Side-chain changes in a nanobody against a DUF2493 domain-containing protein

The target was a DUF2493 domain-containing protein, or possibly one domain of it: MKELRVIIAGGRDFDDFPLLMNKCIEIIAEETKKDDSLEKIRIVSGTARGADKLGEQYAQIAHYDVSRFSADWDTYGKSAGYRRNAEMAKFASEDGNIGVLIVFWDGKSRGTKHMIDLAKRYGLDVHIVSY

The starting binder was a nanobody (VHH): QLQLVETGGGLVKPGGSLRLSCVVSGFTVSEYFMAWVRQAPGKELEWVSTIFEELGVPYYEDSVRGRFTISTDNAKNTLYLQMSSLKPEDTAVYYCARSNGGWIFSPIGLDPWGQGTQVTVSS

Computed backbone of the complex, before any changes:
């Protein structure tokens, strides 16, 4: 089963659900047109507050399956978020699936910048939505 | 059981109007993206319009934008398609369907579907 695996990420202070929903609809439609062999859409969430949680809310409304990746702060401390982001990028691009990052970025967050850089390194299609 | 029943089709002259209705039972229309899809004779299914009522933002296929209006009535659990300025190219069987993990601008992943209502636009 070939999936479109969409990471929805961004600022922890991001709270504009209408913007997120409209952009996700537009971007996912664009990405699904690229490959007629796609059979499923899956949302990938880092489970953080803000954009991650709003992405999960969108997935609930659209009835997409969600794969959740939580940071293990107890084991890895300050690097837990980075490790979780790398796990998501790898998951989204593996096994012949099409990986996409939709990221809501204030232009300043370094954690969000890091997610963008990881996504590019793993060959994901990256869509940055400024707020 | 989940059921969608389309009505309101018929024969109309070019430039005319029709209003399609889709009465739904077994689920609440406001909880899902709801869609209209059509199939012209000998053609593939073509997505027409989609709405998620709570956010109130409808989406339309380019050739119907400005002519068709999708809406819902939550009290009646009913989806509508108001069609105006009808053209012979709009001749098709029109289906209402629910998006359940589907593509928003495509017939892919819609479930369930109604049985359809025929719209014929001819002089």
């Amino acid at each position: 089963m070939k999936e479109l695996r969409v990471i929805i990420a961004g600022g922890r202070d991001f709270d504009d659900f209408p913007l997120l929903m409209n952009k996700c609809i537009e971007i996912i439609a664009e990405e699904t047109k690229k490959d007629d062999s796609l059979e499923k859409i899956r949302i990938v969430s880092g489970t953080a507050r803000g954009a991650d949680k709003l992405g999960e809310q969108y997935a609930q409304i659209a009835h997409y399956d969600v794969s959740r990746f939580s940071a293990d702060w107890d084991t890895y401390g300050k690097s837990a978020g980075y490790r979780r982001n790398a796990e998501m990028a790898k998951f989204a691009s593996e096994d012949g699936n099409i990986g996409v990052l939709i990221v809501f970025w204030d232009g300043k967050s370094r954690g969000t910048k890091h997610m963008i850089d990881l996504a590019k390194r793993y060959g994901l299609d990256v869509h940055i939505v400024s707020y | 059981q989940l059921q969608l029943v389309e009505t309101g089709g018929g024969l109309v002259k070019p430039g005319g109007s029709l209003r399609l209705s889709c009465v739904v039972s077994g689920f609440t229309v406001s909880e899902y993206f709801m869609a209209w899809v059509r199939q012209a004779p000998g053609k593939e299914l073509e997505w027409v319009s989609t709405i998620f009522e709570e956010l109130g933002v409808p989406y339309y296929e380019d050739s119907v934008r400005g002519r068709f209006t999708i809406s819902t009535d939550n009290a009646k659990n009913t989806l509508y398609l108001q069609m105006s300025s009808l053209k012979p190219e709009d001749t098709a069987v029109y289906y209402c369907a629910r998006s359940n993990g589907g593509w928003i601008f495509s017939p892919i992943g819609l479930d369930p579907w109604g049985q359809g209502t025929q719209v014929t636009v001819s002089s």

The site on the target combined helical residues (Met21, Asn22, Ile25, Ala29, Thr32, Tyr58, Ile61, Ala62), loop residues (Asp36 to Glu39, His63, Tyr64) and the strand residues Lys40 and Ile41. Numbering ran sequentially along each chain, without an antibody scheme.

All structures and binding outcomes were computational estimates, and none was measured. Each candidate was made by changing the best binder so far, called the template, and was compared with it.

The first candidate carried p.Ile108Lys in CDR3, where isoleucine had no steady contact with the target. Predicted binding improved, and this became the template. Lys108 hydrogen-bonded to the backbone of target Asp36 and Leu38, probably because its long, amine-tipped side chain could reach the loop's carbonyls.

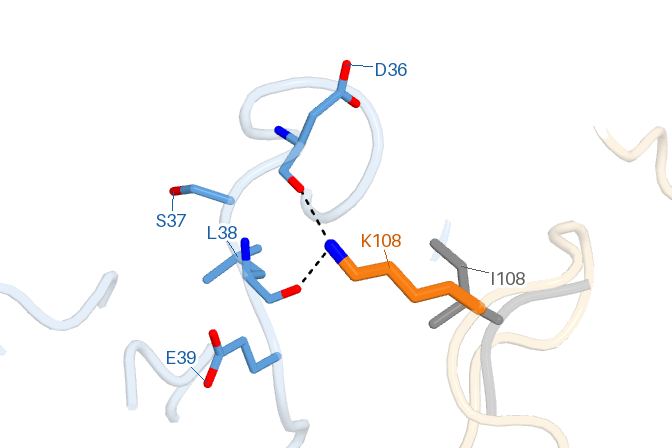
The p.Ile108Lys change, with the old side chain in gray, the new in orange, and target Asp36 to Glu39 in blue. Dashes in these pictures mark polar contacts in a single prediction; a bond that most other predictions lack is treated as absent in the text.

Next, p.Tyr32Thr and p.Phe105Tyr altered a CDR1 ring lying against target His63 and a CDR3 ring against target Ile25 and Ala29. In the model, the pair appeared to leave the binder far worse at binding. Binder Thr32 hydrogen-bonded to target His63 and the Ile61 backbone, but Tyr105 kept only Ala29, and binder Gly101 lost its backbone bond to target Ala62. The new polar contacts apparently could not offset these losses.

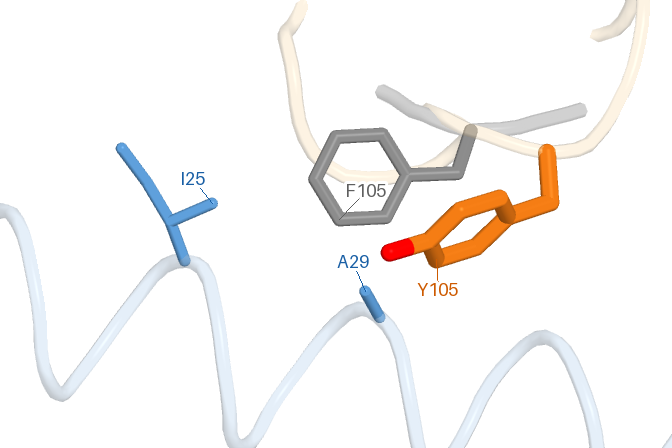
The p.Phe105Tyr change beside target Ile25 and Ala29.

The change p.Trp103Tyr replaced a CDR3 indole packed against target Thr32 and Leu38 to Ile41. The variant showed much poorer predicted binding. It could not be placed reliably on the target, so the idea that tyrosine covered too little surface remained an inference.

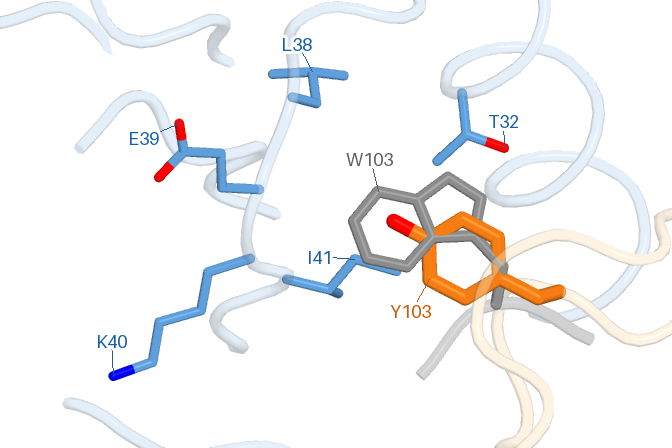
The p.Trp103Tyr change with target Thr32 and Leu38 to Ile41.

Another candidate combined p.Asn100His, at a residue grazing target Ala62 and His63, with p.Trp103Lys at that same indole. Its computed affinity trailed the template's by a wide margin. Binder His100 packed against target His63, while Lys103 touched target Thr32 and Leu38 and bonded to the Asp36 and Leu38 backbone. Packing on target Glu39 to Ile41 disappeared, as did binder Lys108's bond to Leu38, suggesting that the two lysines competed for one loop.

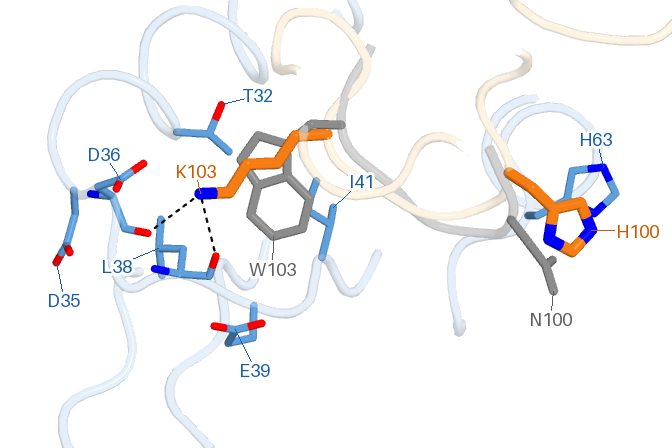
The p.Trp103Lys and p.Asn100His changes near target Thr32, Asp36, Leu38 and His63.

The changes p.Glu53Ser and p.Ile104Leu involved a CDR2 residue without steady contact and a CDR3 residue brushing target Ile25 and Tyr64. Together they tended to improve modelled binding, and both entered the template. Leu104 packed against Ile25, and binder Tyr59 gained a hydrogen bond to target Asn22. Leucine's branching may have suited the helix better, although neither change was tested alone.

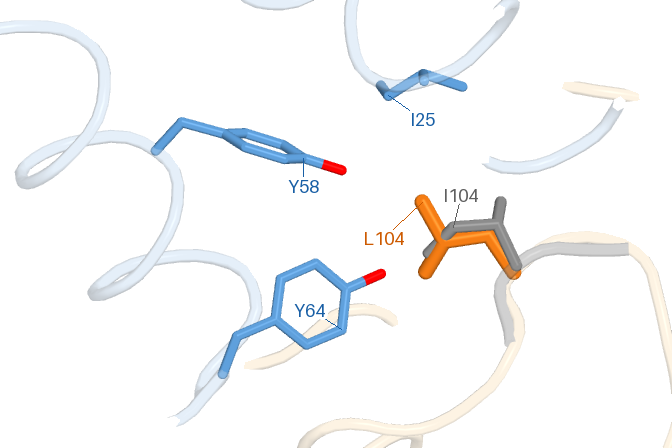
The p.Ile104Leu change among target Ile25, Tyr58 and Tyr64.

Then p.Asn100Leu and p.Leu104Thr replaced the asparagine skimming target Ala62 and His63 and the leucine on target Ile25. Predicted binding worsened sharply. Leu100 found no steady partner, and binder Trp103 lost a hydrogen bond to target Thr32. Thr104 still met Ile25, but a small polar side chain was plausibly a poorer match for that hydrocarbon.

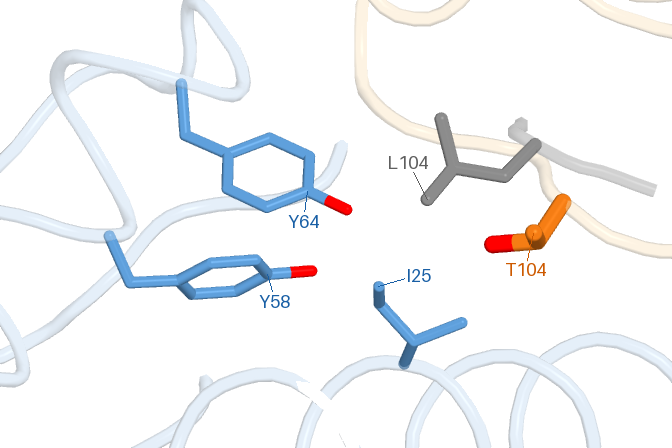
The p.Leu104Thr change among target Ile25, Tyr58 and Tyr64.

The pair p.Glu31Arg and p.Phe52Arg replaced a CDR1 glutamate lightly touching target Ile61 and His63 and a CDR2 ring resting on Ile61. In the model, this appeared to leave the binder better at binding, and both changes were carried forward. Arg31 made a backbone hydrogen bond with His63, and Arg52 kept the Ile61 packing. Yet binder Phe33 lost target Met21 and Ile61, and binder Tyr59 lost its bond to target Asn22, so contacts alone did not explain the gain. Added positive charge may have suited this acid-rich target.

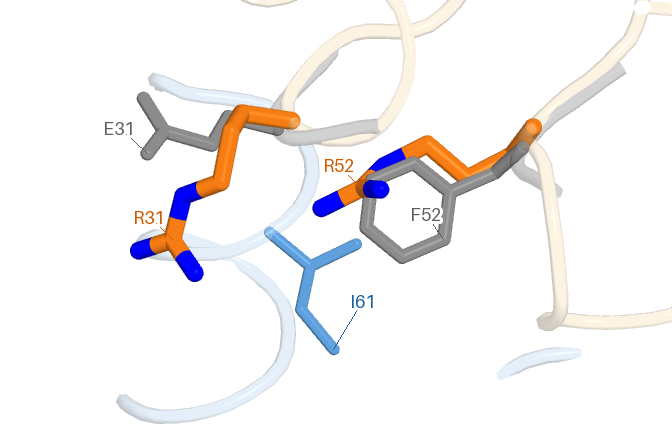
The p.Glu31Arg and p.Phe52Arg changes with target Ile61.

In CDR3, p.Gly101Asn altered the glycine bonded backbone to backbone with target Ala62, while p.Leu104Ile exchanged the leucine on target Ile25. This variant showed far poorer computed binding. Asn101 bonded to the backbone of target His63 instead, and Ile104 made only glancing contacts. The added side chain may have shifted the loop.

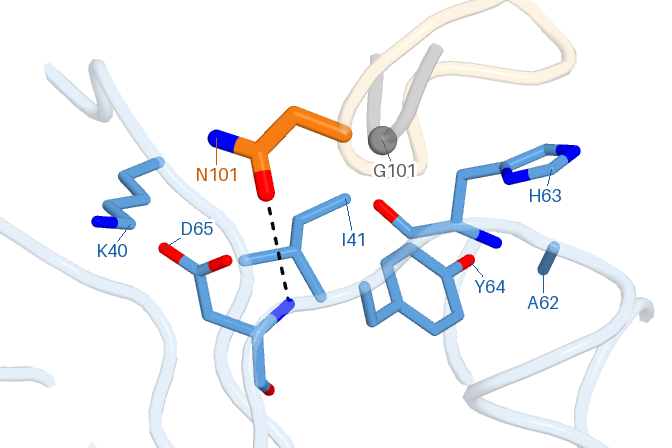
The p.Gly101Asn change near target Lys40, Ile41 and Ala62 to Asp65.

The changes p.Tyr32Phe and p.Gly102Ile affected the ring on target His63 and a CDR3 glycine just reaching target Ile41 and Tyr64. The expected affinity fell far short of the template's. No dependable pose emerged, leaving the cause unclear.

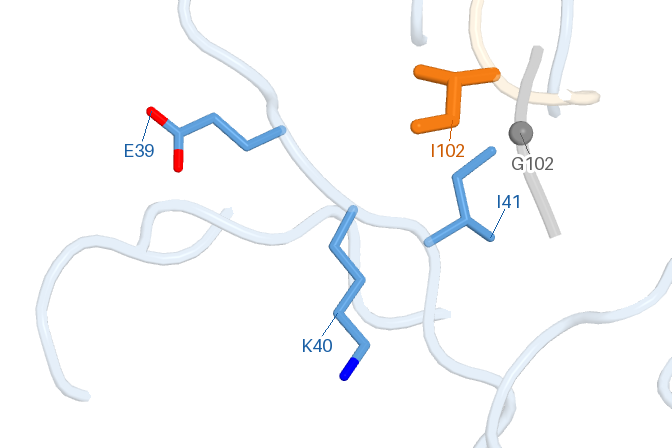
The p.Gly102Ile change beside target Glu39, Lys40 and Ile41.

With p.Gly102Met and p.Trp103Tyr, that glycine changed alongside the indole spanning target Thr32 and Leu38 to Ile41. The combination tended to worsen predicted binding greatly. Met102 took over the packing on Leu38 to Ile41, while Tyr103 touched Thr32 and bonded to the Leu38 backbone. Filling the space this way seemed to disturb the loop, since binder Gly101 and Lys108 lost their respective bonds to target Ala62 and Leu38.

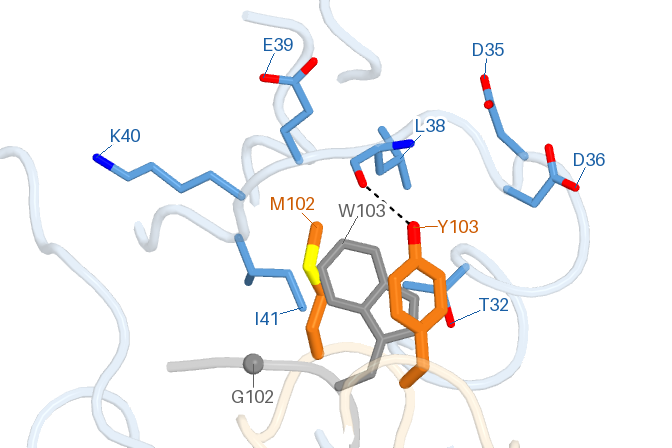
The p.Trp103Tyr and p.Gly102Met changes with target Thr32 and Leu38 to Ile41.

The same two residues, one near target Ile41 and the other spread across it and its neighbours, next received p.Gly102Ile and p.Trp103Gln. Modelled binding worsened severely. No trustworthy placement was obtained, though crowding at 102 and lost aromatic surface at 103 were both plausible causes.

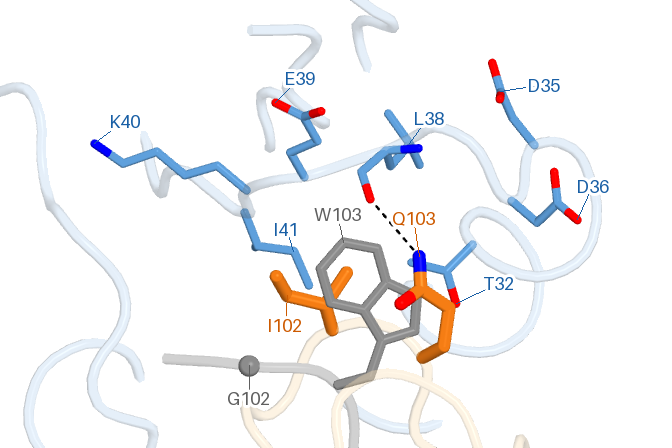
The p.Trp103Gln and p.Gly102Ile changes with target Thr32 and Leu38 to Ile41.

The pair p.Tyr32Leu and p.Arg52Phe replaced side chains resting on target His63 and Ile61, respectively. In the model, the binder appeared much worse at binding. Phe52 packed against target Met21 and Ile61, but Leu32 only grazed Ile61. Binder Arg31 also lost its bond to His63, and binder Leu55 left Ile61. Releasing His63 may have cost more than Met21 returned.

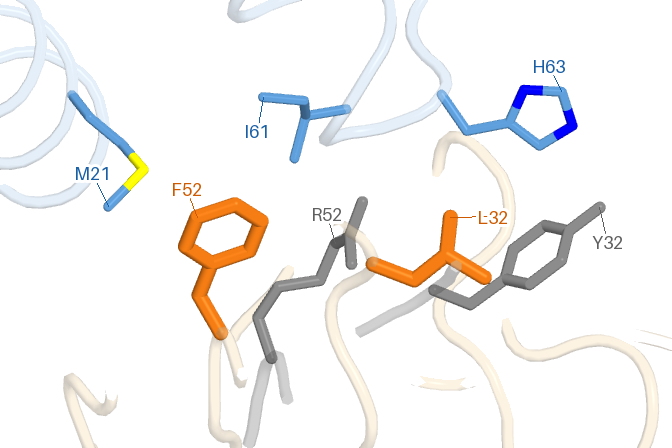
The p.Arg52Phe and p.Tyr32Leu changes near target Met21, Ile61 and His63.

On its own, p.Gly101Arg replaced the glycine paired with the backbone of target Ala62. The variant showed far poorer predicted binding. That bond vanished and Arg101 merely brushed target Ile41 and Tyr64, although binder Gly102 gained a backbone bond to Tyr64. Glycine probably allowed a close approach to Ala62 that neither arginine nor asparagine could reproduce.

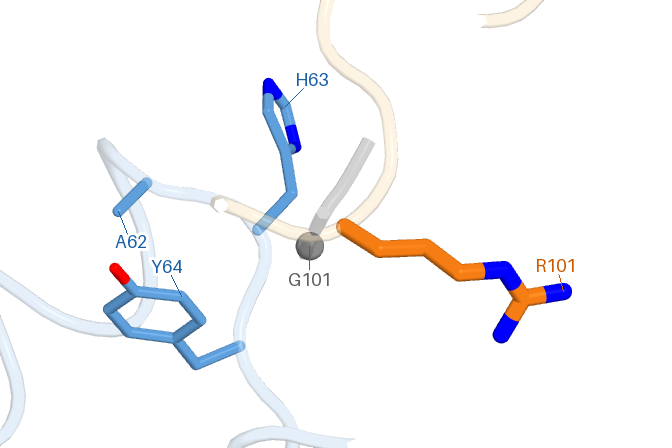
The p.Gly101Arg change beside target Ala62, His63 and Tyr64.

The single change p.Trp103Phe substituted for the indole on target Thr32 and Leu38 to Ile41. Its computed affinity lagged far behind the template's. Phe103 touched all the same residues, so the difference presumably lay in tryptophan's larger surface or its ring NH.

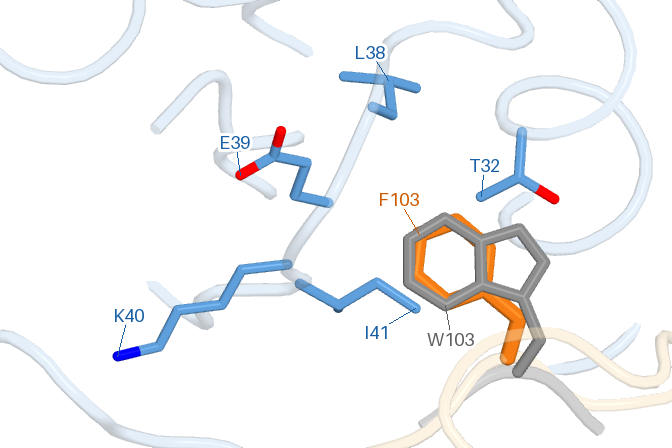
The p.Trp103Phe change with target Thr32 and Leu38 to Ile41.

In CDR2, p.Arg52Trp and p.Leu55Val altered two residues lying against target Ile61. Together they tended to weaken modelled binding greatly. Trp52 reached target Phe17, Met21 and Ile61, and binder Phe33 gained packing, whereas Val55 had no steady contact. The lost charge or the shorter side chain at 55 may have outweighed the extra hydrophobic contact.

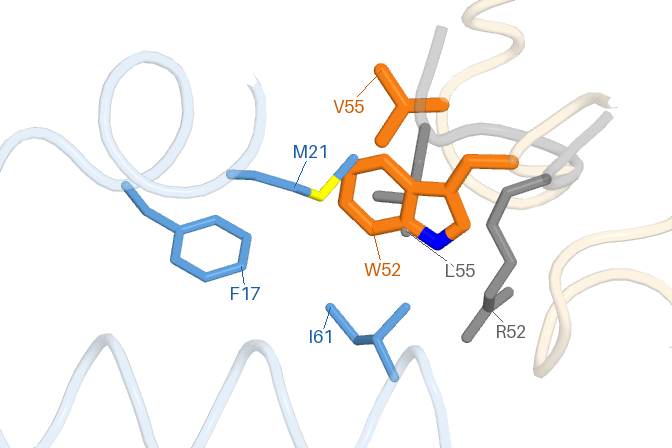
The p.Arg52Trp and p.Leu55Val changes near target Phe17, Met21 and Ile61.

The changes p.Trp103Phe and p.Phe105Pro replaced the indole on target Thr32 and Leu38 to Ile41 and the ring on target Ile25 and Ala29. Predicted binding worsened steeply, and the pose was uncertain. Phe103 alone had already been costly, so proline's share could not be judged.

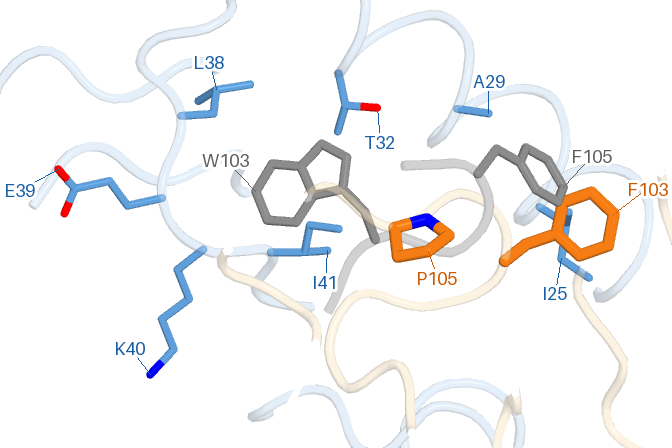
The p.Trp103Phe and p.Phe105Pro variant laid onto the template's pose, with target Ile25, Ala29, Thr32 and Leu38 to Ile41.

The best design overall carried p.Glu31Arg, p.Phe52Arg, p.Glu53Ser, p.Ile104Leu and p.Ile108Lys. It had a confidently modelled interface and was predicted to bind far better than the start.

Its sequence was: QLQLVETGGGLVKPGGSLRLSCVVSGFTVSRYFMAWVRQAPGKELEWVSTIRSELGVPYYEDSVRGRFTISTDNAKNTLYLQMSSLKPEDTAVYYCARSNGGWLFSPKGLDPWGQGTQVTVSS

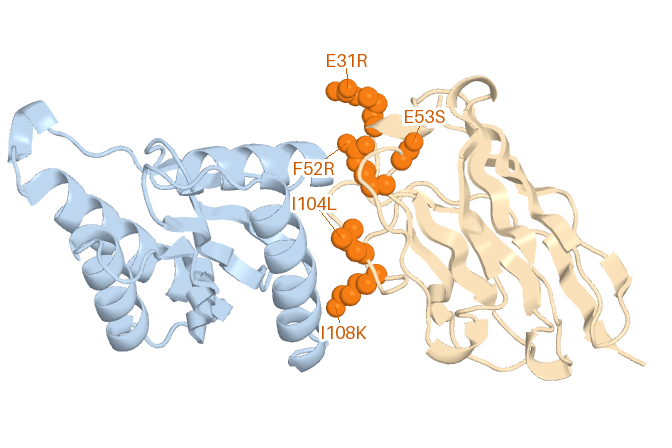
The final complex, with the target in pale blue, the binder in pale orange, and side chains differing from the start as orange spheres.

The predictions favored a binder whose CDR3 carried much of the interface. Trp103 covered target Thr32 and Leu38 to Ile41, nonpolar Leu104 and Phe105 met target Ile25, and Lys108 donated hydrogen bonds to the target's loop backbone. Glycine was preferred at 101, against target Ala62, and possibly at 102, which was never changed alone. In CDR1 and CDR2, the favored binder kept Tyr32 on target His63, Leu55 on target Ile61, and Phe33 and Tyr59 on target Ile25, with arginines at 31 and 52 supported only as a pair. The predictions argued against replacing Trp103, even with another aromatic, against adding bulk at the two glycines, and against trading established contacts for a mere gain in packing or hydrogen bonds elsewhere.